# Replacing binder side chains against a methyltransferase relative

The target is a Bacillales protein, possibly a single domain, related to the methylated-DNA-protein-cysteine methyltransferases. The binding site spans two of its helices and the adjoining loops.

Target sequence: MEDFTERVVTILKEVPAGTVASYGQIARLAGNPRAARQVARVLHSMSRKHGIPWHRIVSAKGEIVIRNGEAAFEQEERLLEEGVPVIAGKRVDMERYKWDPGNDELPPHTR

Starting minibinder, 65 residues: MTRMEVIMKNIFALLDKMERKGFSDKEVDAAVARFSLLMKSAIAGNPNITPEELERIAEDFVRRQ

Predicted structure:
Amino acid sequence: MEDFTERVVTILKEVPAGTVASYGQIARLAGNPRAARQVARVLHSMSRKHGIPWHRIVSAKGEIVIRNGEAAFEQEERLLEEGVPVIAGKRVDMERYKWDPGNDELPPHTR
Amino acid sequence: MTRMEVIMKNIFALLDKMERKGFSDKEVDAAVARFSLLMKSAIAGNPNITPEELERIAEDFVRRQ
Repeated sequence: MEDFTERVVTILKEVPAGTVASYGQIARLAGNPRAARQVARVLHSMSRKHGIPWHRIVSAKGEIVIRNGEAAFEQEERLLEEGVPVIAGKRVDMERYKWDPGNDELPPHTR
Repeated sequence: MTRMEVIMKNIFALLDKMERKGFSDKEVDAAVARFSLLMKSAIAGNPNITPEELERIAEDFVRRQ
């Protein structure tokens, strides 16, 4: 019953503070594994809106890739506030901080 | 559907349409920027705009691309 957009919004709201997810992870969980670039573009255009935790979404390599400098700085600051270090202003340790929602079908209930 | 969901849905639709038509990344980014300004203007001009009214404006923009 939910469309892809509604699933993306639901999944984004489930990413816990202190973790990160990749754009590809969001796309896969929302049901379209090929939509990672589209998800990135949507989130970059809608950054700073409506309490969506856009700052928790990074590239598969853990990089902050948003091109707007103010938004990139804000993303780094908010990740640091949540206890996620950003190395050289650019990269998160995905092995340590990537959200693990379990069976990839459900958002995690813990970190 | 909320107004935020209307905007997000139509950005996805815009991306899908323009990618199918072979537009460059730069052209797509510019279209998304114009779409975002249109949404902001529509809400500013009618702060009580319903998601349905906003969607008609959004869909018209996407159709014209």

All structures and binding effects here are predicted, not measured. Each design makes two replacements in the binder and is compared with the parent sequence, the best so far, which stays in place unless beaten.

## Met8 to Leu, Phe12 to Glu

Q: Does this pair give the target a stronger partner?

A: No, a far weaker one is predicted, with no reliable pose. In the parent's first helix, Met8 packs against target Thr5, Val8, Val9, Val42 and Met46, and Phe12 against target Phe4, Gln38, Val39 and Val42. Burying glutamate's charge on this largely nonpolar surface is probably costly.

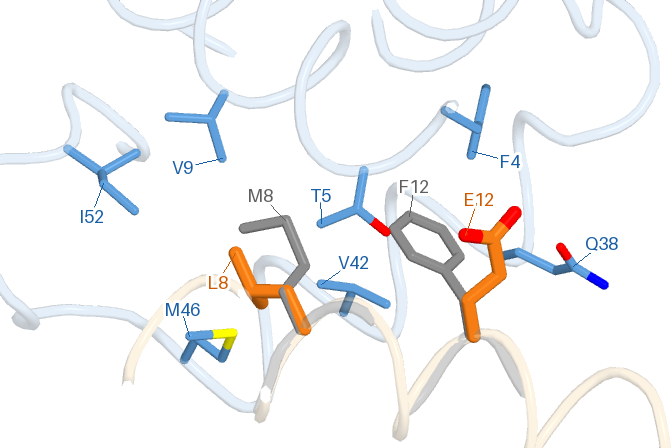
Met8 to Leu and Phe12 to Glu on the parent's pose near target Phe4, Val42 and Met46, with old side chains gray, new ones orange and target residues blue. Only one of the repeated predictions is pictured each time, with dashes for its possible hydrogen bonds; the text counts only contacts that most of the models share.

## Met8 to Tyr, Asp29 to Glu

Q: Should we prioritize this design?

A: No, predicted binding falls sharply, and its placement is uncertain. Tyrosine may be too bulky for Met8's niche, while glutamate could misalign the salt bridge that second-helix Asp29 makes with target Arg41.

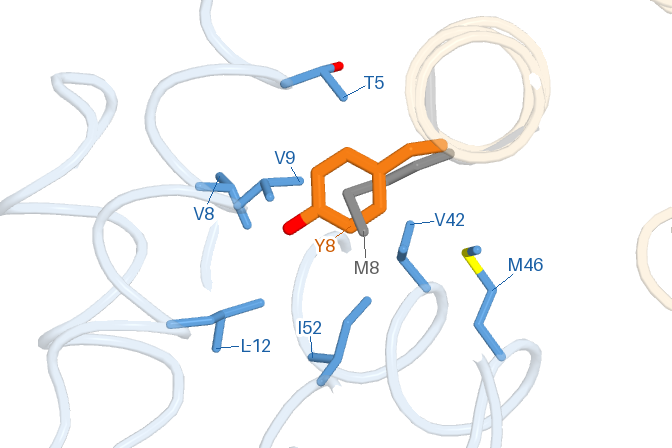
Met8 to Tyr on the parent's pose, near target Val8, Val9 and Val42.

## Met4 to Phe, Lys9 to Glu

Q: Is this variant predicted to bind more strongly?

A: No, much more weakly, without a dependable pose. The binder's flexible Met4 lies against target Val9, Met46, His50 and Ile52, where a rigid ring may fit badly. The other replacement reverses a charge beside target Thr5.

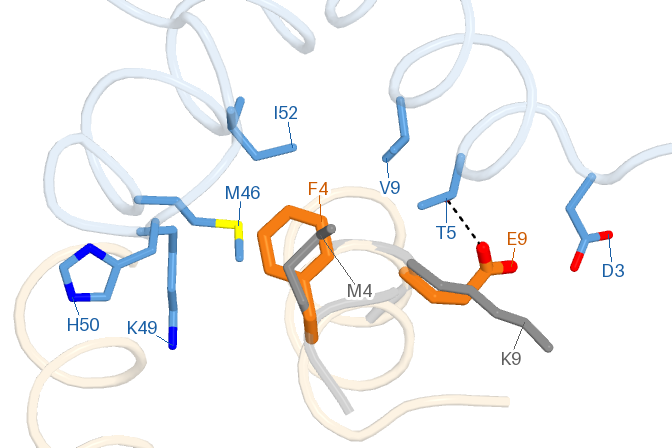
Met4 to Phe and Lys9 to Glu near target Thr5, Met46 and Ile52.

## Met4 to Asp, Val28 to Ile

Q: Do these replacements make the binder less effective?

A: Yes, far less, by prediction. Asp4 hydrogen-bonds to the backbone of target Gly51 but loses target Val9 and His50, while Ile28 rests on target Arg41 as valine does. Despite a new salt bridge from binder Glu5 to target Lys13, a carboxylate seems a poor substitute for methionine's nonpolar packing.

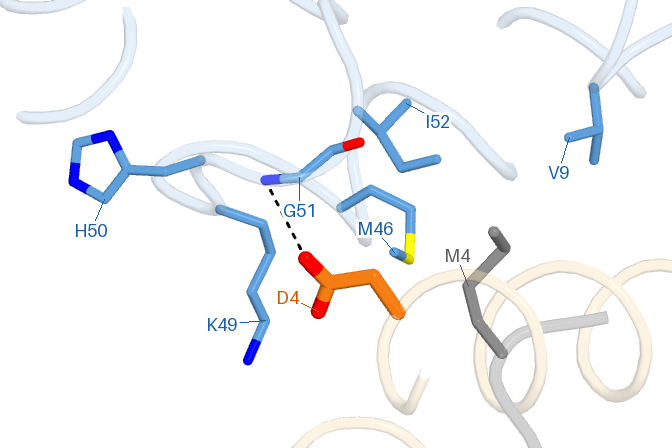
Met4 to Asp near target Met46, Lys49, Gly51 and Ile52.

## Met4 to Leu, Leu15 to Ser

Q: Would this count as affinity maturation?

A: No, computed affinity erodes greatly. Leu4 keeps most of methionine's partners but misses target Val9. Ser15 trades leucine's packing on target Arg41 for a hydrogen bond, which may not repay the lost nonpolar surface.

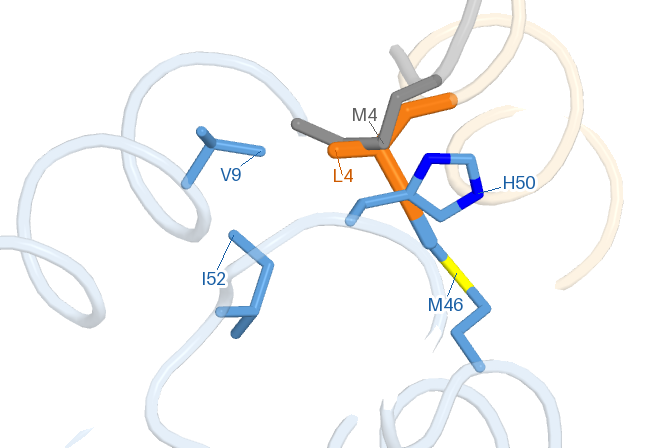
Met4 to Leu near target Val9, Met46, His50 and Ile52.

## Met8 to Ile, Lys9 to Gln

Q: Does the target gain a stronger partner here?

A: No, a weaker one is expected. Ile8 loses target Val8 and Val9, and binder Met4 sheds much of its packing, although Gln9 adds contact with target Glu2. Branched isoleucine may lack methionine's reach.

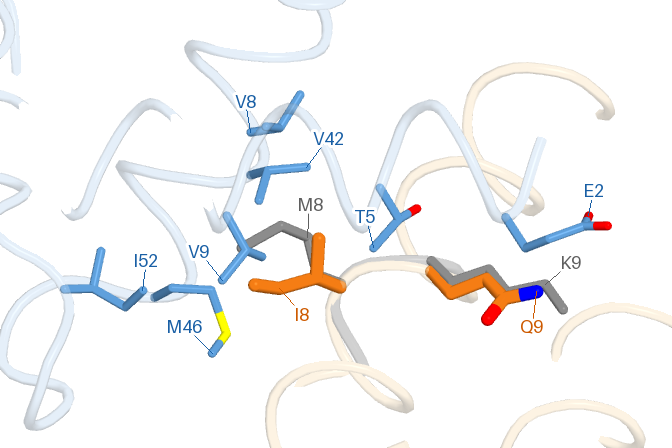
Met8 to Ile and Lys9 to Gln near target Glu2, Thr5 and Val9.

## Glu5 to Asp, Leu15 to Gly

Q: Does this design deserve priority?

A: No, modelled binding drops steeply, and no clear pose emerges. Binder Glu5 only grazes the target, so the likelier cause is glycine removing the side chain that covers target Gln38 and Arg41.

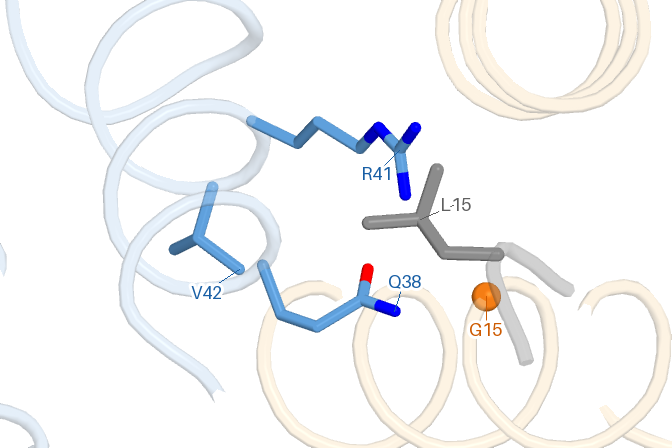
Leu15 to Gly near target Gln38, Arg41 and Val42.

## Asp16 to Arg, Glu19 to Arg

Q: Is stronger binding predicted with these arginines?

A: No, it appears far weaker, and the pose is unresolved. Binder Asp16 scarcely meets the target, but Glu19 hydrogen-bonds to target Gln38 and pairs with target Arg41. Added positive charge probably repels that arginine.

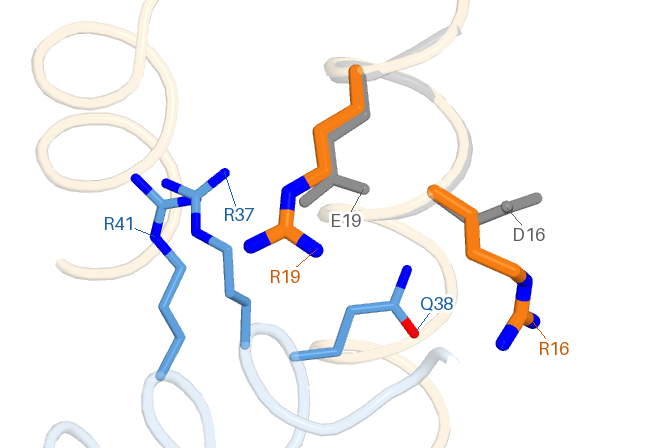
Asp16 to Arg and Glu19 to Arg on the parent's pose, near target Arg37, Gln38 and Arg41.

## Leu15 to Arg, Asp16 to Glu

Q: Is the binder less effective with this pair?

A: Yes, much less in the prediction, which cannot place it reliably. Position 16 stays acidic, but Arg15 would put positive charge where leucine packs against target Arg41, a plausible conflict.

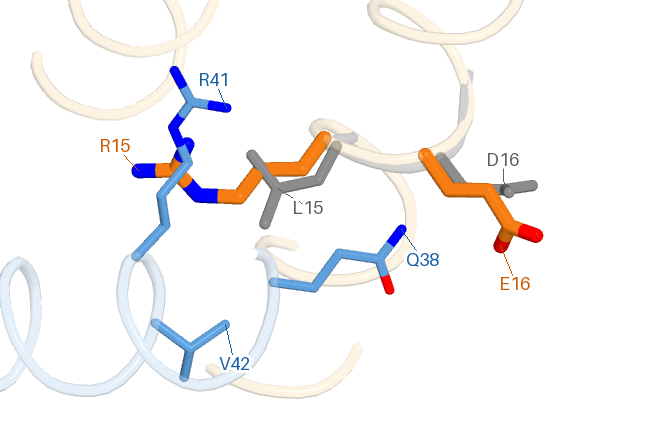
Leu15 to Arg and Asp16 to Glu on the parent's pose, near target Gln38 and Arg41.

## Phe12 to Val, Glu19 to Lys

Q: Do these replacements mature affinity?

A: No, predicted affinity erodes severely, with no trustworthy pose. Valine probably cannot fill the ring's space between target Phe4 and Val42, and lysine cannot keep the salt bridge to target Arg41. Either could be responsible.

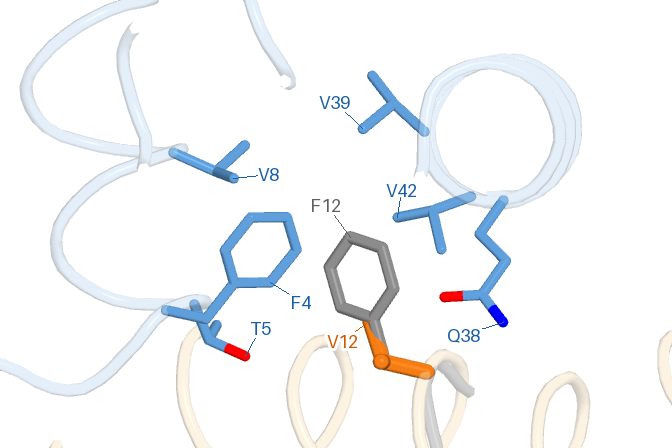
Phe12 to Val on the parent's pose, near target Phe4, Val39 and Val42.

## Met4 to His, Asp25 to Tyr

Q: Does this make a stronger partner for the target?

A: No, a much weaker one is computed, its position uncertain. Histidine brings a polar ring to Met4's mostly nonpolar seat. Tyrosine removes the charge through which second-helix Asp25 bridges target Arg37 and Arg41.

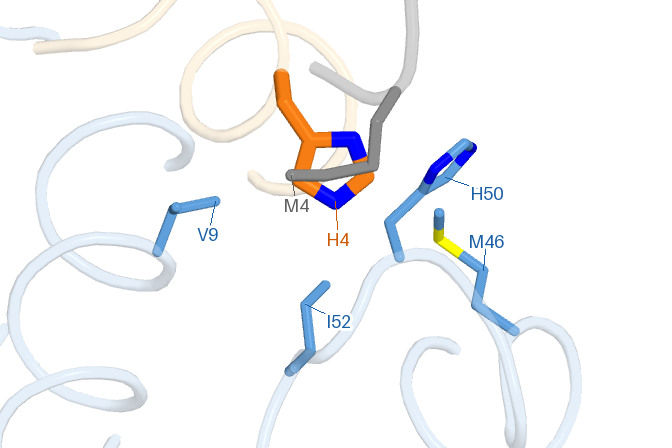
Met4 to His on the parent's pose, near target Val9, Met46 and Ile52.

## Asp16 to Arg, Asp29 to Gln

Q: Should this design be high on our list?

A: No, expected binding falls a long way, and no convincing pose forms. Neutral glutamine cannot keep Asp29's salt bridge to target Arg41, and Arg16 adds positive charge near an already basic patch.

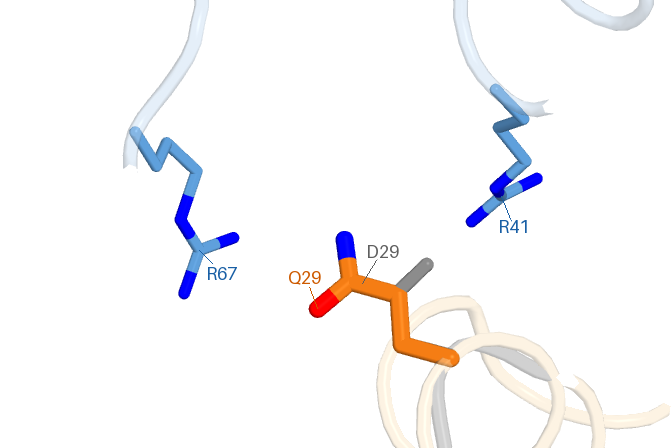
Asp29 to Gln on the parent's pose, near target Arg41 and Arg67.

## Glu19 to Asp, Ser36 to Trp

Q: Is this variant predicted to hold the target more tightly?

A: No, more loosely. Second-helix Trp36 gains hydrogen bonds to target Ser45, which serine only brushes, and packs on target Met46. But binder Ile7 and Ile11 lose Met46, and Asp19, apparently too short, keeps no stable contact.

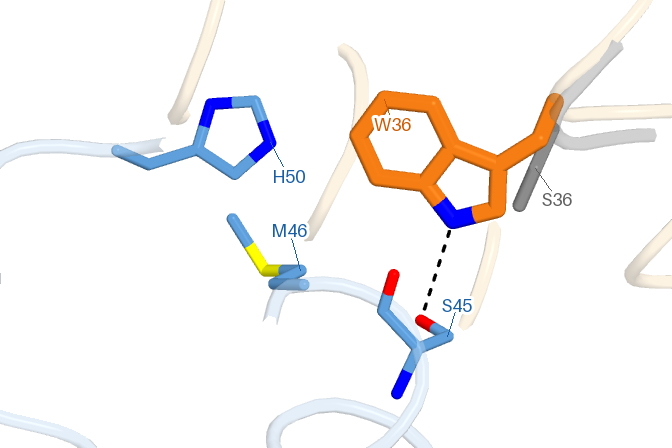
Ser36 to Trp near target Ser45, Met46 and His50.

## Met4 to Leu, Val32 to Gln

Q: Does this pair reduce the binder's effectiveness?

A: Yes, predicted binding weakens. Second-helix Gln32 gains a hydrogen bond to the backbone of target Arg41, but binder Glu19 loses its salt bridge to that residue. Leu4 misses target Val9 and His50, again suggesting that methionine's reach matters.

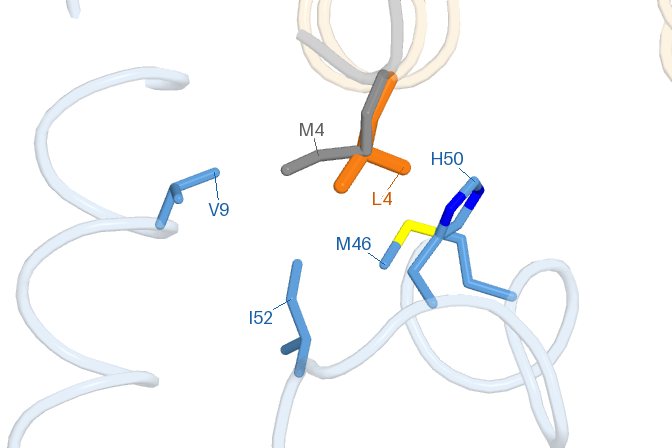
Met4 to Leu near target Val9, Met46, His50 and Ile52.

## Glu5 to His, Val28 to Ile

Q: Is this an affinity-maturing change?

A: Yes, predicted affinity improves, and this becomes the parent sequence. His5 packs on target Thr5 and Glu6, perhaps also easing repulsion between glutamates. Ile28 stays on target Arg41, though binder Asp25 loses its backbone hydrogen bond there. Ile28 also accompanies Asp4 in a much weaker design, so its own contribution is unclear.

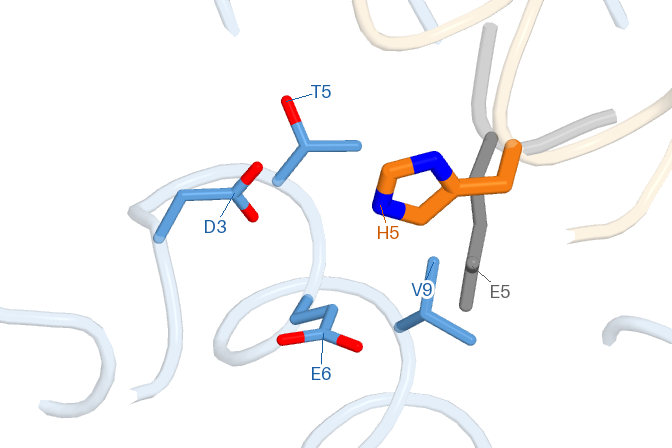
Glu5 to His near target Asp3, Thr5, Glu6 and Val9.

## Lys9 to Leu, Leu15 to Phe

Q: Do these give the target a stronger partner than the new parent?

A: No, a far weaker one is modelled, without a settled pose. Leu9 removes a positive charge beside target Thr5, and phenylalanine may crowd target Gln38 and Arg41 where Leu15 fits.

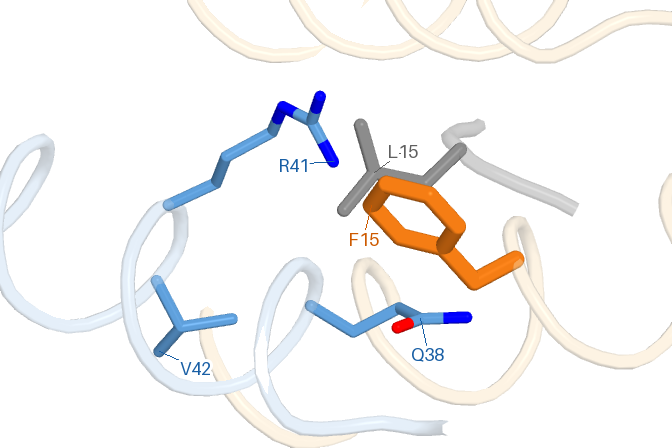
Leu15 to Phe near target Gln38, Arg41 and Val42.

## Ile11 to Met, Asp16 to Gly

Q: Should we favor this design?

A: Yes, predicted binding rises, and both replacements carry forward. Met11 keeps target Val42 and exchanges target Met46 for Ser45. Gly16 gives up the hydrogen bond that Asp16 makes to target Gln38 in this parent. Methionine's flexibility may help, but the contacts do not clearly explain the gain.

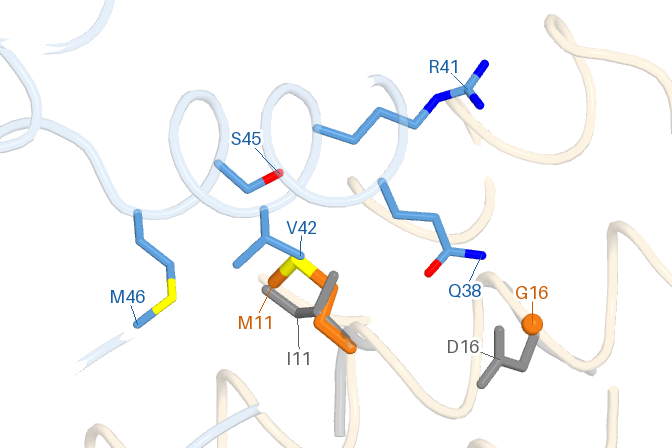
Ile11 to Met and Asp16 to Gly near target Gln38, Val42 and Ser45.

## Ile7 to His, Lys9 to Arg

Q: Is tighter binding predicted for this variant?

A: Yes, it appears to bind more strongly and becomes the parent. His7 keeps isoleucine's packing on target Met46 and adds hydrogen bonds to target Ser45, including its backbone. Arg9 stays against target Thr5, and binder Met11 now reaches target Arg41. The new bonds plausibly help, though neither replacement is tested alone.

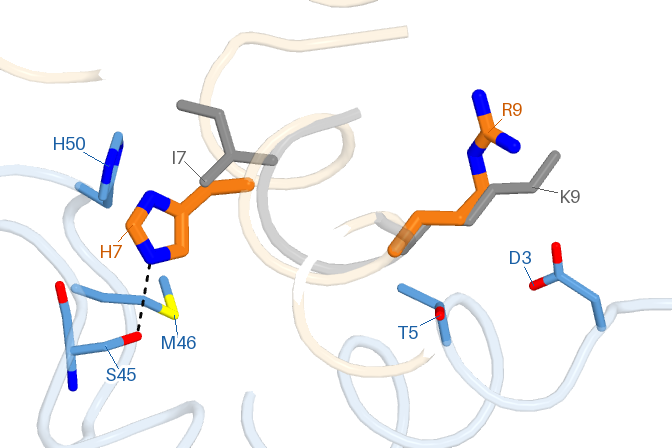
Ile7 to His and Lys9 to Arg near target Thr5, Ser45 and Met46.

## Arg3 to Asn, Met11 to Lys

Q: Do these replacements leave the binder less effective?

A: Yes, far less by prediction, with no credible pose. Binder Arg3 only skims target His50. Lys11 is the likelier problem, bringing positive charge to where methionine packs on target Arg41, Val42 and Ser45.

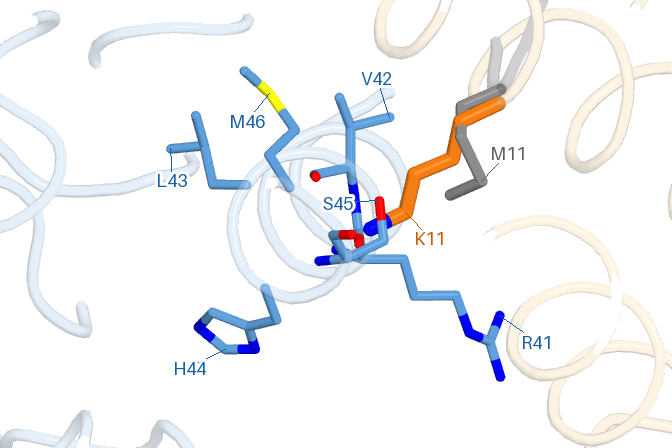
Met11 to Lys on the parent's pose, near target Arg41, Val42 and Ser45.

## What the target wants from a binder

The best design carries His5, His7, Arg9, Met11, Gly16 and Ile28. It is predicted to bind far better than the start, with a confidently modelled interface.

Final sequence: MTRMHVHMRNMFALLGKMERKGFSDKEIDAAVARFSLLMKSAIAGNPNITPEELERIAEDFVRRQ

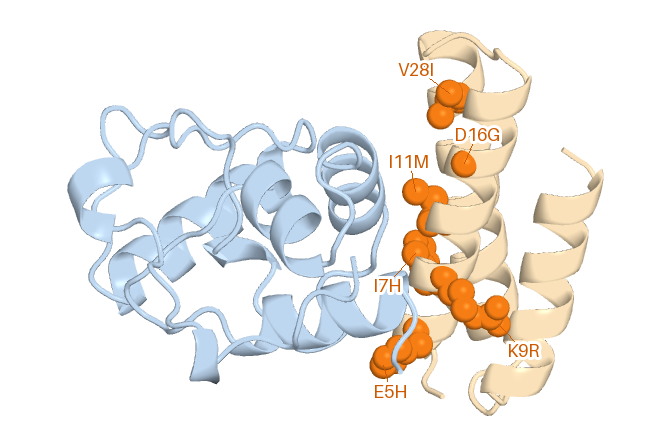
The final complex, with the target pale blue, the binder pale orange and side chains that differ from the start as orange spheres.

The predictions favor a nonpolar core on the binder's first helix. Flexible Met4, Met8 and Met11 and aromatic Phe12 cover the target surface around Val9, Val42 and Met46, while Leu15 rests on target Gln38 and Arg41. Every design replacing Met4, Met8, Phe12 or Leu15 is predicted to bind worse, although each also carries a second replacement.

Around that core, they favor binder Asp25 and Asp29 facing the target's Arg37 and Arg41 patch, Glu19 reaching target Gln38, and His7 hydrogen-bonding to target Ser45. Position 9 appears to suit a long, positive side chain. They disfavor charge in the core, shrinking or stiffening its side chains, and positive charge near target Arg41.